Variants of a minibinder against TusB/DsrH

The target is the sulfur relay protein TusB/DsrH from Ferrimonas.

Target sequence: MTVLHTLSRLAGSPAALADTLAYLTPGSALMLYQDAVAMAAQPRFAEVLAPYSLFLLGPDLQARGLTAVLPATTVDYPGFVALTLQYDNVQAW

Starting minibinder sequence: SAEVRRLRGEIEAALKLLRPRDRRRMQRIYDFFLAFVGSTMEATVDHGERQRYSPATVERKLEEIAAGAAAGLKKLLKAIRKLI

Folding the sequences together gives this model.
Amino acid sequence: MTVLHTLSRLAGSPAALADTLAYLTPGSALMLYQDAVAMAAQPRFAEVLAPYSLFLLGPDLQARGLTAVLPATTVDYPGFVALTLQYDNVQAW
Amino acid sequence: SAEVRRLRGEIEAALKLLRPRDRRRMQRIYDFFLAFVGSTMEATVDHGERQRYSPATVERKLEEIAAGAAAGLKKLLKAIRKLI
């Protein structure tokens, strides 16, 4: 069973993010949306997020006036739908 | 937008034709997608207020989100119809 992992909340610190993702297997697909996209705009989160295949919802970056600085694939709404259809389940963190 | 409302109607009708397991999965994706669009629209309004954007500028940005949402709904509808 394949899982797309998703995260919507901005962590208060890299340590808090690491705690949140403690049981997420390295290499897992992790999609950031809503306020969580802000973590991809801050270099301090790079080390904690580096193990994952990172996706960002582009409209949420644009809505917040943010630019991603971490390596990630940015998707639009049709791309998000396509992404969710590629996995058996979507799991929120 | 009228296009989004129409597509939602078509998706909701198509979901009823799915087998129970497929319906539950597609319903979950559909609900998740709509929540994303709504949250993005709210964030767009909030950001426009903070940046002092004109009402016309905010409306144009919301129209762009609605167009993207319609494109996403078209893709979802196509996927649902393949499962029927």

All structures and binding outcomes here are computed predictions, not measurements.

Binder Gly72, in helix 3, only grazes target Tyr77, Pro78 and Val81. Relative to the starting design, our first running best, is Gly72Ala a tighter or a looser binder? Neither; predicted affinity is about the same. The new methyl group rests against target Tyr77 and Val81, while binder Phe33 loses contact with target Phe80. Gain and loss may cancel, and glycine stays.

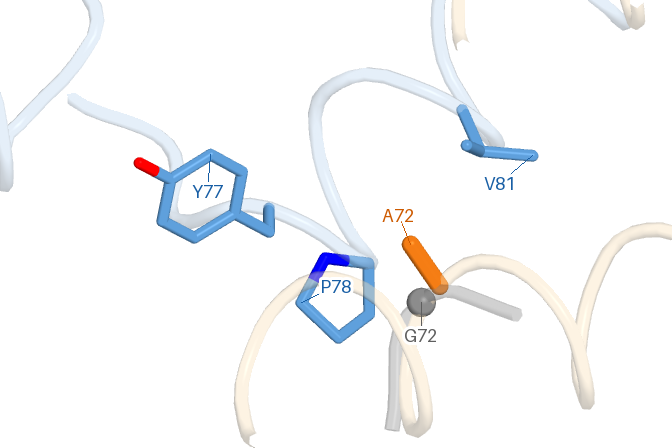
Gly72Ala, with the old residue in gray, the new side chain in orange and target Tyr77, Pro78 and Val81 in blue. Here and below, any dashes link polar atoms that lie close in one sampled model; the text counts only contacts that most of the models share.

How does Gly72Lys, at that same lightly touching position, alter the interaction with the target? The predicted interaction is greatly diminished. This design cannot be placed on the target with confidence, so its contacts are unknown. A long, charged side chain probably finds no room where helix 3 passes so close to the target.

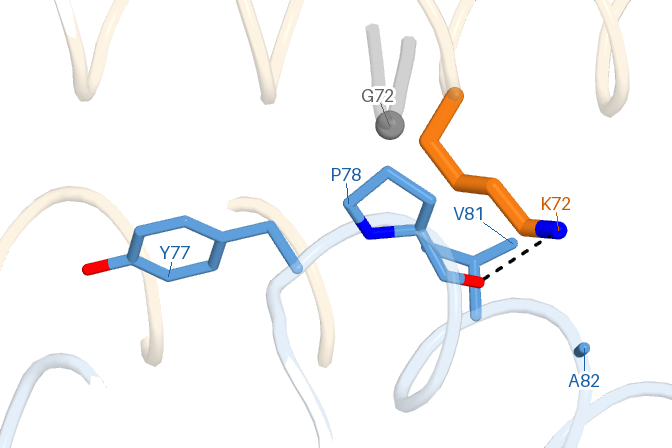
Gly72Lys, shown with target Tyr77, Pro78, Val81 and Ala82.

Binder Ile29, in helix 2, lies against target Thr84 and Leu85. Does Ile29Trp reduce how well the binder holds on? No, the modelled hold is essentially unaffected. Tryptophan keeps target Thr84 and trades Leu85 for Asn89 and Val90. The site seems to accept a large ring without rewarding it, and isoleucine stays.

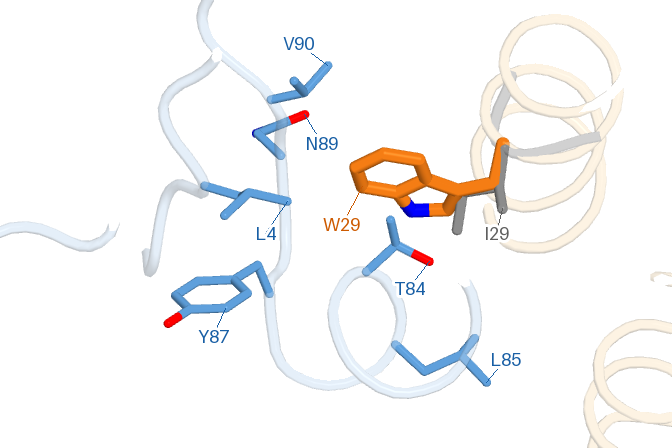
Ile29Trp beside target Thr84, Leu85, Asn89 and Val90.

Further along helix 2, binder Ala43 brushes target Ala63 and Arg64. Is Ala43Gln favourable or unfavourable for binding? It is predicted to be unfavourable. Glutamine reaches target Gln34 and forms a hydrogen bond with Arg64, so the contacts alone do not explain the decline. Pulling a flexible polar side chain out of water may cost more than the bond returns.

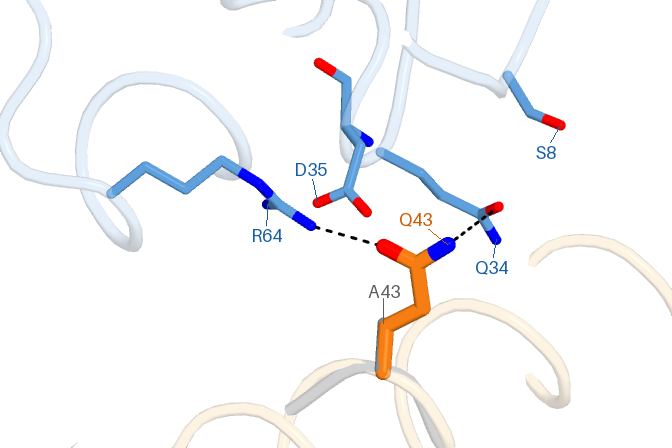
Ala43Gln near target Gln34 and Arg64, with the old binder laid onto the new pose.

Does Gly72Tyr, replacing the binder glycine that skims target Tyr77, Pro78 and Val81, make this a weaker binder? Yes, it is predicted to be far weaker. No reliable bound arrangement emerges. With alanine tolerated and both lysine and tyrosine strongly penalized, size is the likeliest limit at this position.

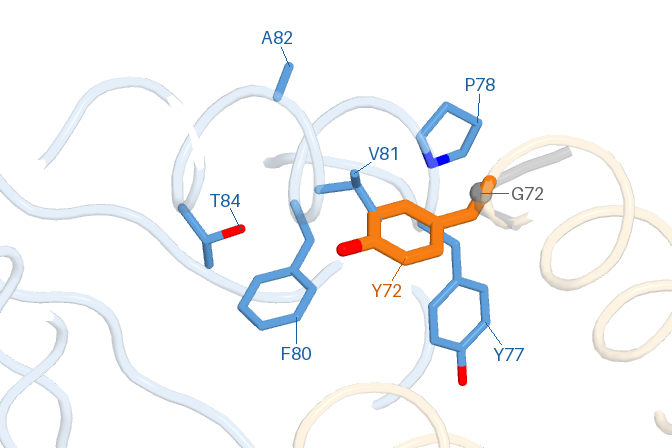
Gly72Tyr laid onto the earlier design's pose, near target Tyr77, Pro78, Phe80 and Val81.

In helix 3, binder Gly68 lightly touches target Tyr77 and Pro78, and binder Ala71 rests on that proline. Compared with the running best, does Gly68Val/Ala71Met improve binding? No, predicted binding declines sharply. The valine meets target Tyr77 and the methionine meets Pro78. The added bulk may hold the helix away from the target, although this design cannot tell us which change is responsible.

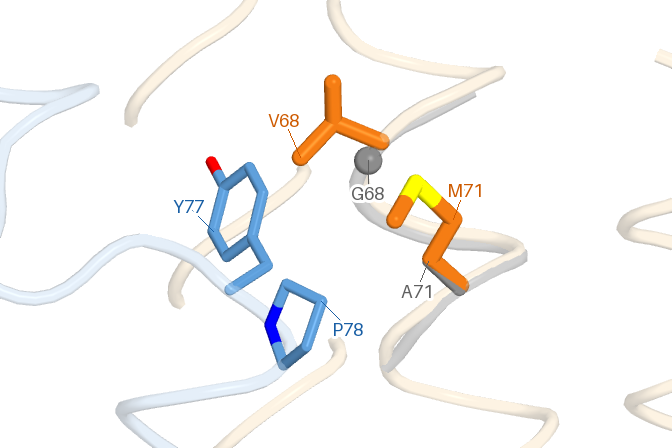
Gly68Val/Ala71Met beside target Tyr77 and Pro78.

Binder Ile29 contacts target Thr84 and Leu85, while binder Val37, also in helix 2, contacts target Tyr77. Is Ile29Phe/Val37Arg tighter or looser than the running best? Neither; computed affinity roughly matches it. Phenylalanine keeps both of isoleucine's partners and adds target Val90, whereas arginine hardly reaches Tyr77. The changes may offset each other or may each matter little, and neither is kept.

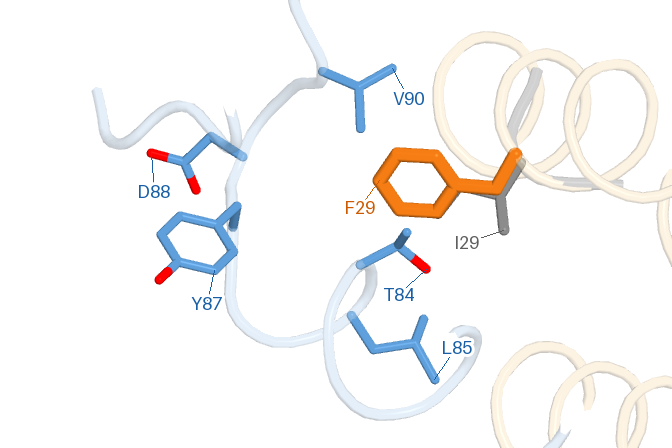
Ile29Phe with target Thr84, Leu85 and Val90.

How does Ala43Leu, at the binder alanine just within reach of target Ala63 and Arg64, alter the interaction? It leaves the predicted interaction about the same, so alanine stays. Leucine settles against both target residues, but binder Phe32 loses contact with target Phe80. The position appears to take a nonpolar side chain more readily than glutamine, with no net benefit from the extra packing.

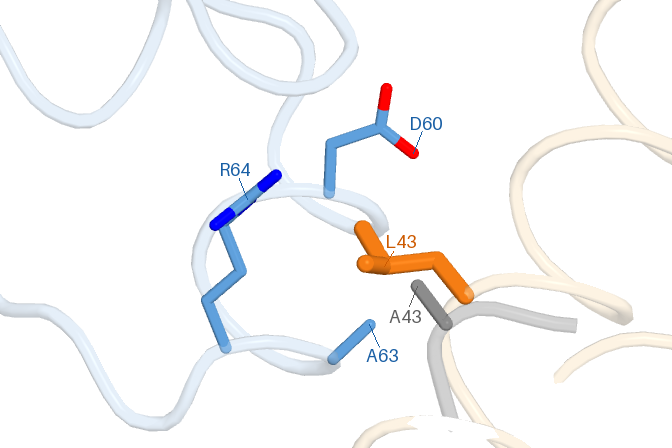
Ala43Leu near target Asp60, Ala63 and Arg64.

Binder Thr40, in helix 2, sits against target Pro59 and forms hydrogen bonds with Asp60 and Tyr77. Does Thr40Trp reduce the binder's hold? Yes, the predicted hold is greatly reduced. Tryptophan touches target Pro59 and Tyr77 but makes neither hydrogen bond. A bulky ring is probably a poor substitute for a small hydroxyl group that satisfies two polar partners.

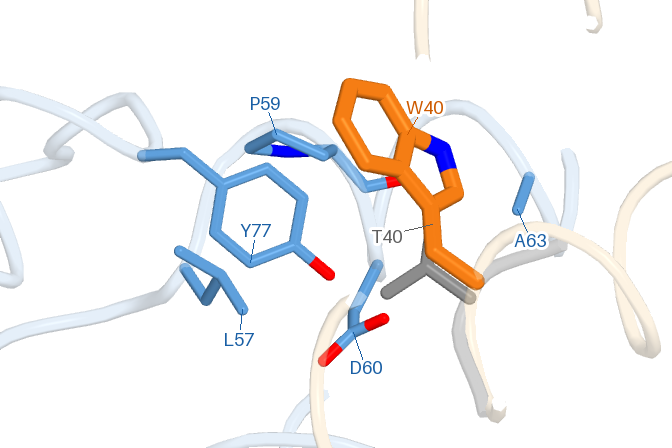
Thr40Trp among target Pro59, Asp60 and Tyr77.

Next door, binder Ser39 both touches target Gln34 and forms a hydrogen bond with it. Is Ser39Asn favourable or unfavourable for binding? Favourable, by prediction, and this design becomes the running best. Asparagine still lies against target Gln34 but lacks the hydrogen bond, so the contacts do not account for the gain. Its amide may simply fit this polar loop better.

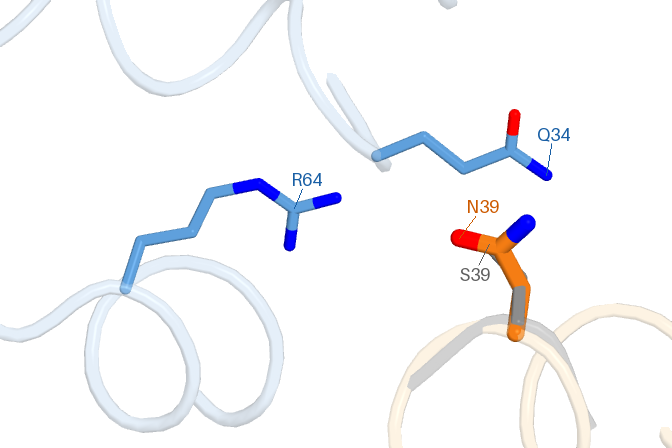
Ser39Asn with target Gln34 and Arg64.

Binder Lys75, in helix 3, stretches across target Pro78, Val81 and Ala82. Does adding Lys75Leu make the new running best a weaker binder? Not weaker, just about equivalent in predicted affinity, and the change is not kept. Leucine retains target Pro78 and Val81 but loses Ala82. This suggests that lysine contributes through its hydrocarbon stem and that its charge is dispensable.

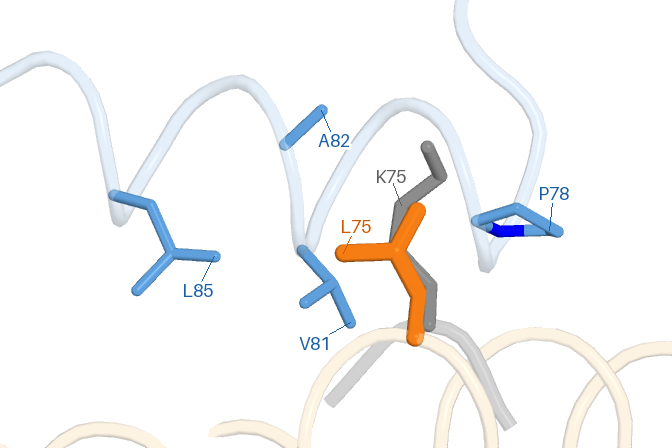
Lys75Leu beside target Pro78, Val81, Ala82 and Leu85.

Binder Thr40 touches target Pro59 and bonds to Asp60 and Tyr77, while binder His47, later in helix 2, leans on target Ala63 and Arg64. Does Thr40Tyr/His47Ser improve on the running best? No, computed binding declines steeply. Tyrosine bonds to target Asp60 and touches Tyr77 without bonding to it, and serine finds no steady partner. Elsewhere, binder Phe33 and Val37 leave target Tyr77, and binder Asn39 leaves target Gln34. New contacts, including a bond from binder Arg28 to target Asn89, suggest that helix 2 has shifted, but either change could contribute to the loss.

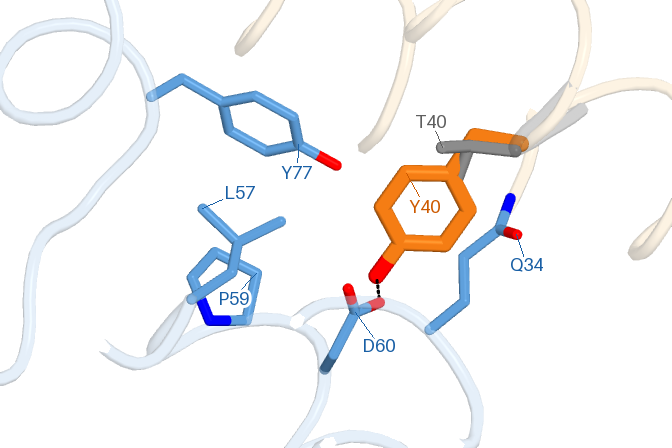
Thr40Tyr near target Pro59, Asp60 and Tyr77, with the old binder laid onto the new pose.

Binder Asp46, in helix 2, has no lasting contact with the target, and binder Lys75 lies over target Pro78, Val81 and Ala82. Is Asp46Arg/Lys75Val a tighter or a looser binder? It is predicted to be tighter, and both changes join Ser39Asn in the running best. Arginine also lacks a steady partner, while valine covers target Pro78 and Val81. Valine may suit that nonpolar patch, but leucine makes the same contacts without a gain. The contacts leave the result unexplained, and neither change can take the credit alone.

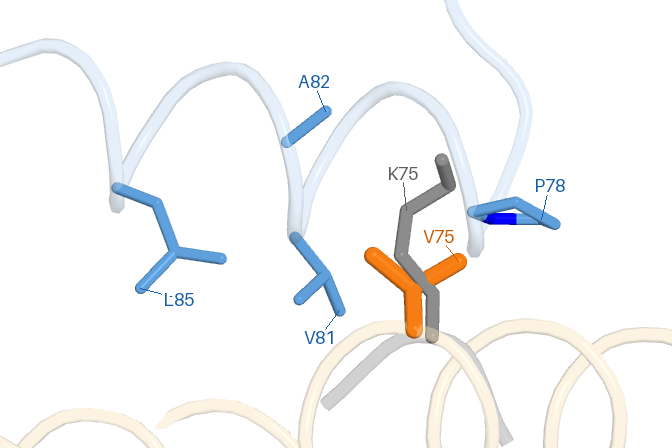
Lys75Val with target Pro78, Val81, Ala82 and Leu85.

Binder Asn39 touches target Gln34, and binder His47 touches target Ala63 and Arg64. How does Asn39Ser/His47Phe alter the interaction? The modelled interaction is essentially unaltered, and the running best stands. Serine restores the hydrogen bond to target Gln34, and phenylalanine adds target Gly65 to histidine's contacts. Since asparagine outranks serine in an earlier comparison, the ring may be making up a loss, though His47Phe is not tested alone.

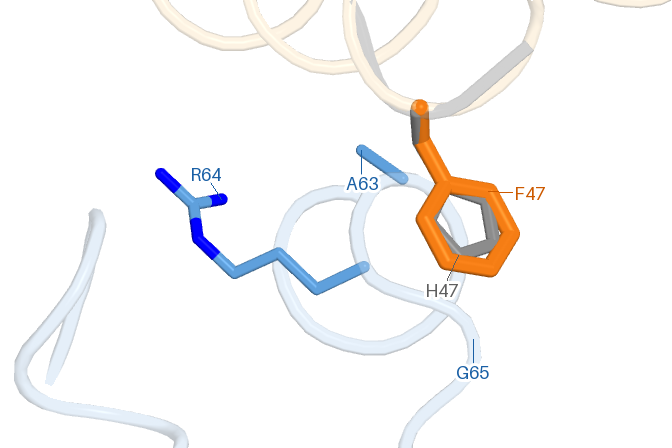
His47Phe beside target Ala63, Arg64 and Gly65.

Binder Ala69, in helix 3, makes only glancing contact with target Tyr77. Does Ala69Leu reduce the binder's hold? No, the expected hold is much the same, and alanine stays. Leucine also does no more than graze that tyrosine, so its extra atoms probably point away from the interface.

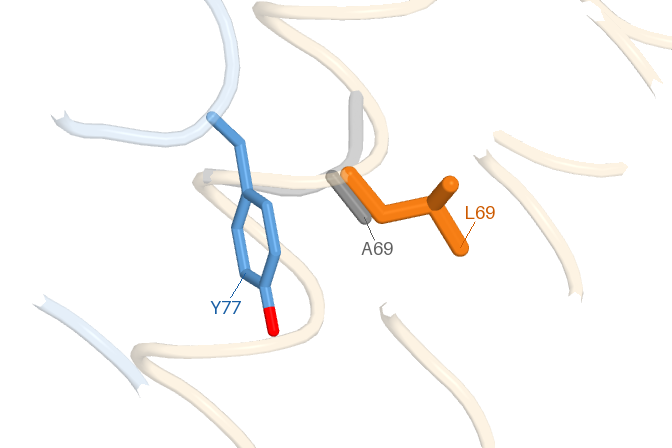
Ala69Leu near target Tyr77.

Its neighbour, binder Gly68, skims target Tyr77 and Pro78. Is Gly68Leu favourable or unfavourable for binding? The prediction is unfavourable. Leucine presses against target Tyr77, and binder Ile65 loses its own contact with that ring. Together with Gly68Val/Ala71Met, this suggests that bulk at position 68 disturbs the close approach of helix 3.

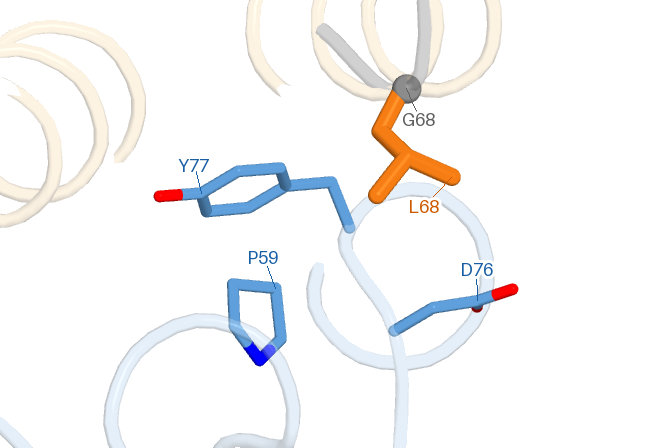
Gly68Leu with target Pro59, Asp76 and Tyr77.

Binder Thr40 still rests on target Pro59 and bonds to Asp60 and Tyr77. Compared with the running best, does Thr40Tyr alone improve binding? No, predicted binding falls a long way. Tyrosine touches all three target residues but replaces threonine's hydrogen bonds with one to the backbone of Pro59. Binder Phe33, Val37 and Asn39 again lose contacts, while Arg28, Phe32 and Phe36 gain others. A large loss therefore needs no help from His47Ser, and the likely cause is a ring too big for this polar site.

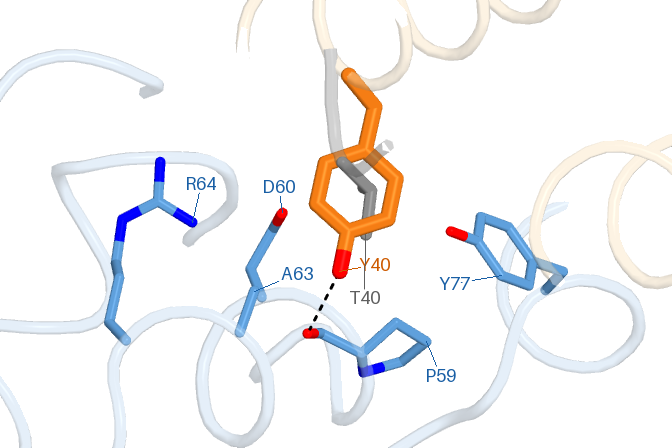
Thr40Tyr among target Pro59, Asp60, Ala63, Arg64 and Tyr77.

Binder Phe36, in helix 2, nestles against target Tyr33 and Phe80. Does Phe36Val make this a weaker binder? Not weaker; it is predicted to be stronger, in fact, and becomes the running best. Valine keeps both partners, and binder Phe32, one helical turn away, gains contacts with target Tyr33, Phe80 and Thr84. The smaller side chain probably lets the neighbouring ring settle into this aromatic patch.

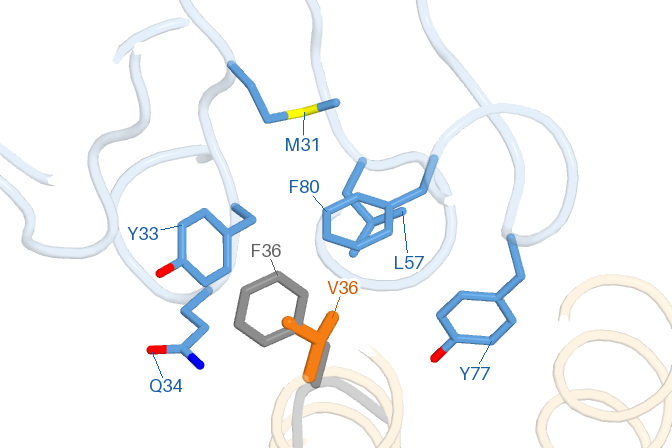
Phe36Val near target Tyr33, Leu57, Tyr77 and Phe80.

The best design overall carries Phe36Val/Ser39Asn/Asp46Arg/Lys75Val and is predicted to bind far better than the starting design.

Its sequence is: SAEVRRLRGEIEAALKLLRPRDRRRMQRIYDFFLAVVGNTMEATVRHGERQRYSPATVERKLEEIAAGAAAGLKVLLKAIRKLI

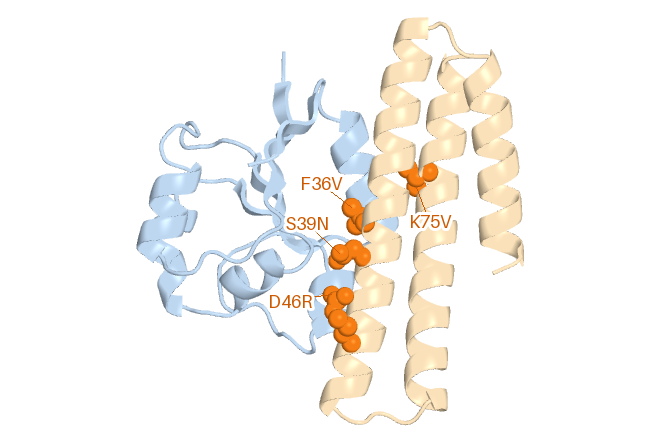
The whole final complex, with the target in pale blue, the binder in pale orange and the side chains that differ from the start as orange spheres.

For this target, the predictions favour a nonpolar face on binder helix 2. Binder Met26 and Ile29 cover target Leu85, and binder Phe32, Phe33, Val36 and Val37 cover the patch formed by target Tyr33, Tyr77, Phe80, Val81 and Thr84. Fit seems to matter more than size, since valine outranks phenylalanine at 36 and designs with larger rings at 29 gain nothing.

Polar residues flank that face. Binder Arg25 bonds to the backbone of target Leu85 and Tyr87, and binder His47 lies against target Ala63 and Arg64. The predictions prefer asparagine to serine at binder position 39, and strongly favour keeping the small, hydroxyl-bearing Thr40 for target Asp60 and Tyr77.

On helix 3, they favour close nonpolar packing by binder Ile65, Ala71, Val75, Leu76 and Ala79, with Val75 showing a benefit only as tested alongside Arg46. Binder position 68 is best left as glycine, and 72 as glycine or alanine. The changes to avoid, by these predictions, are bulky side chains at those two positions, aromatic rings at 40 and glutamine at 43.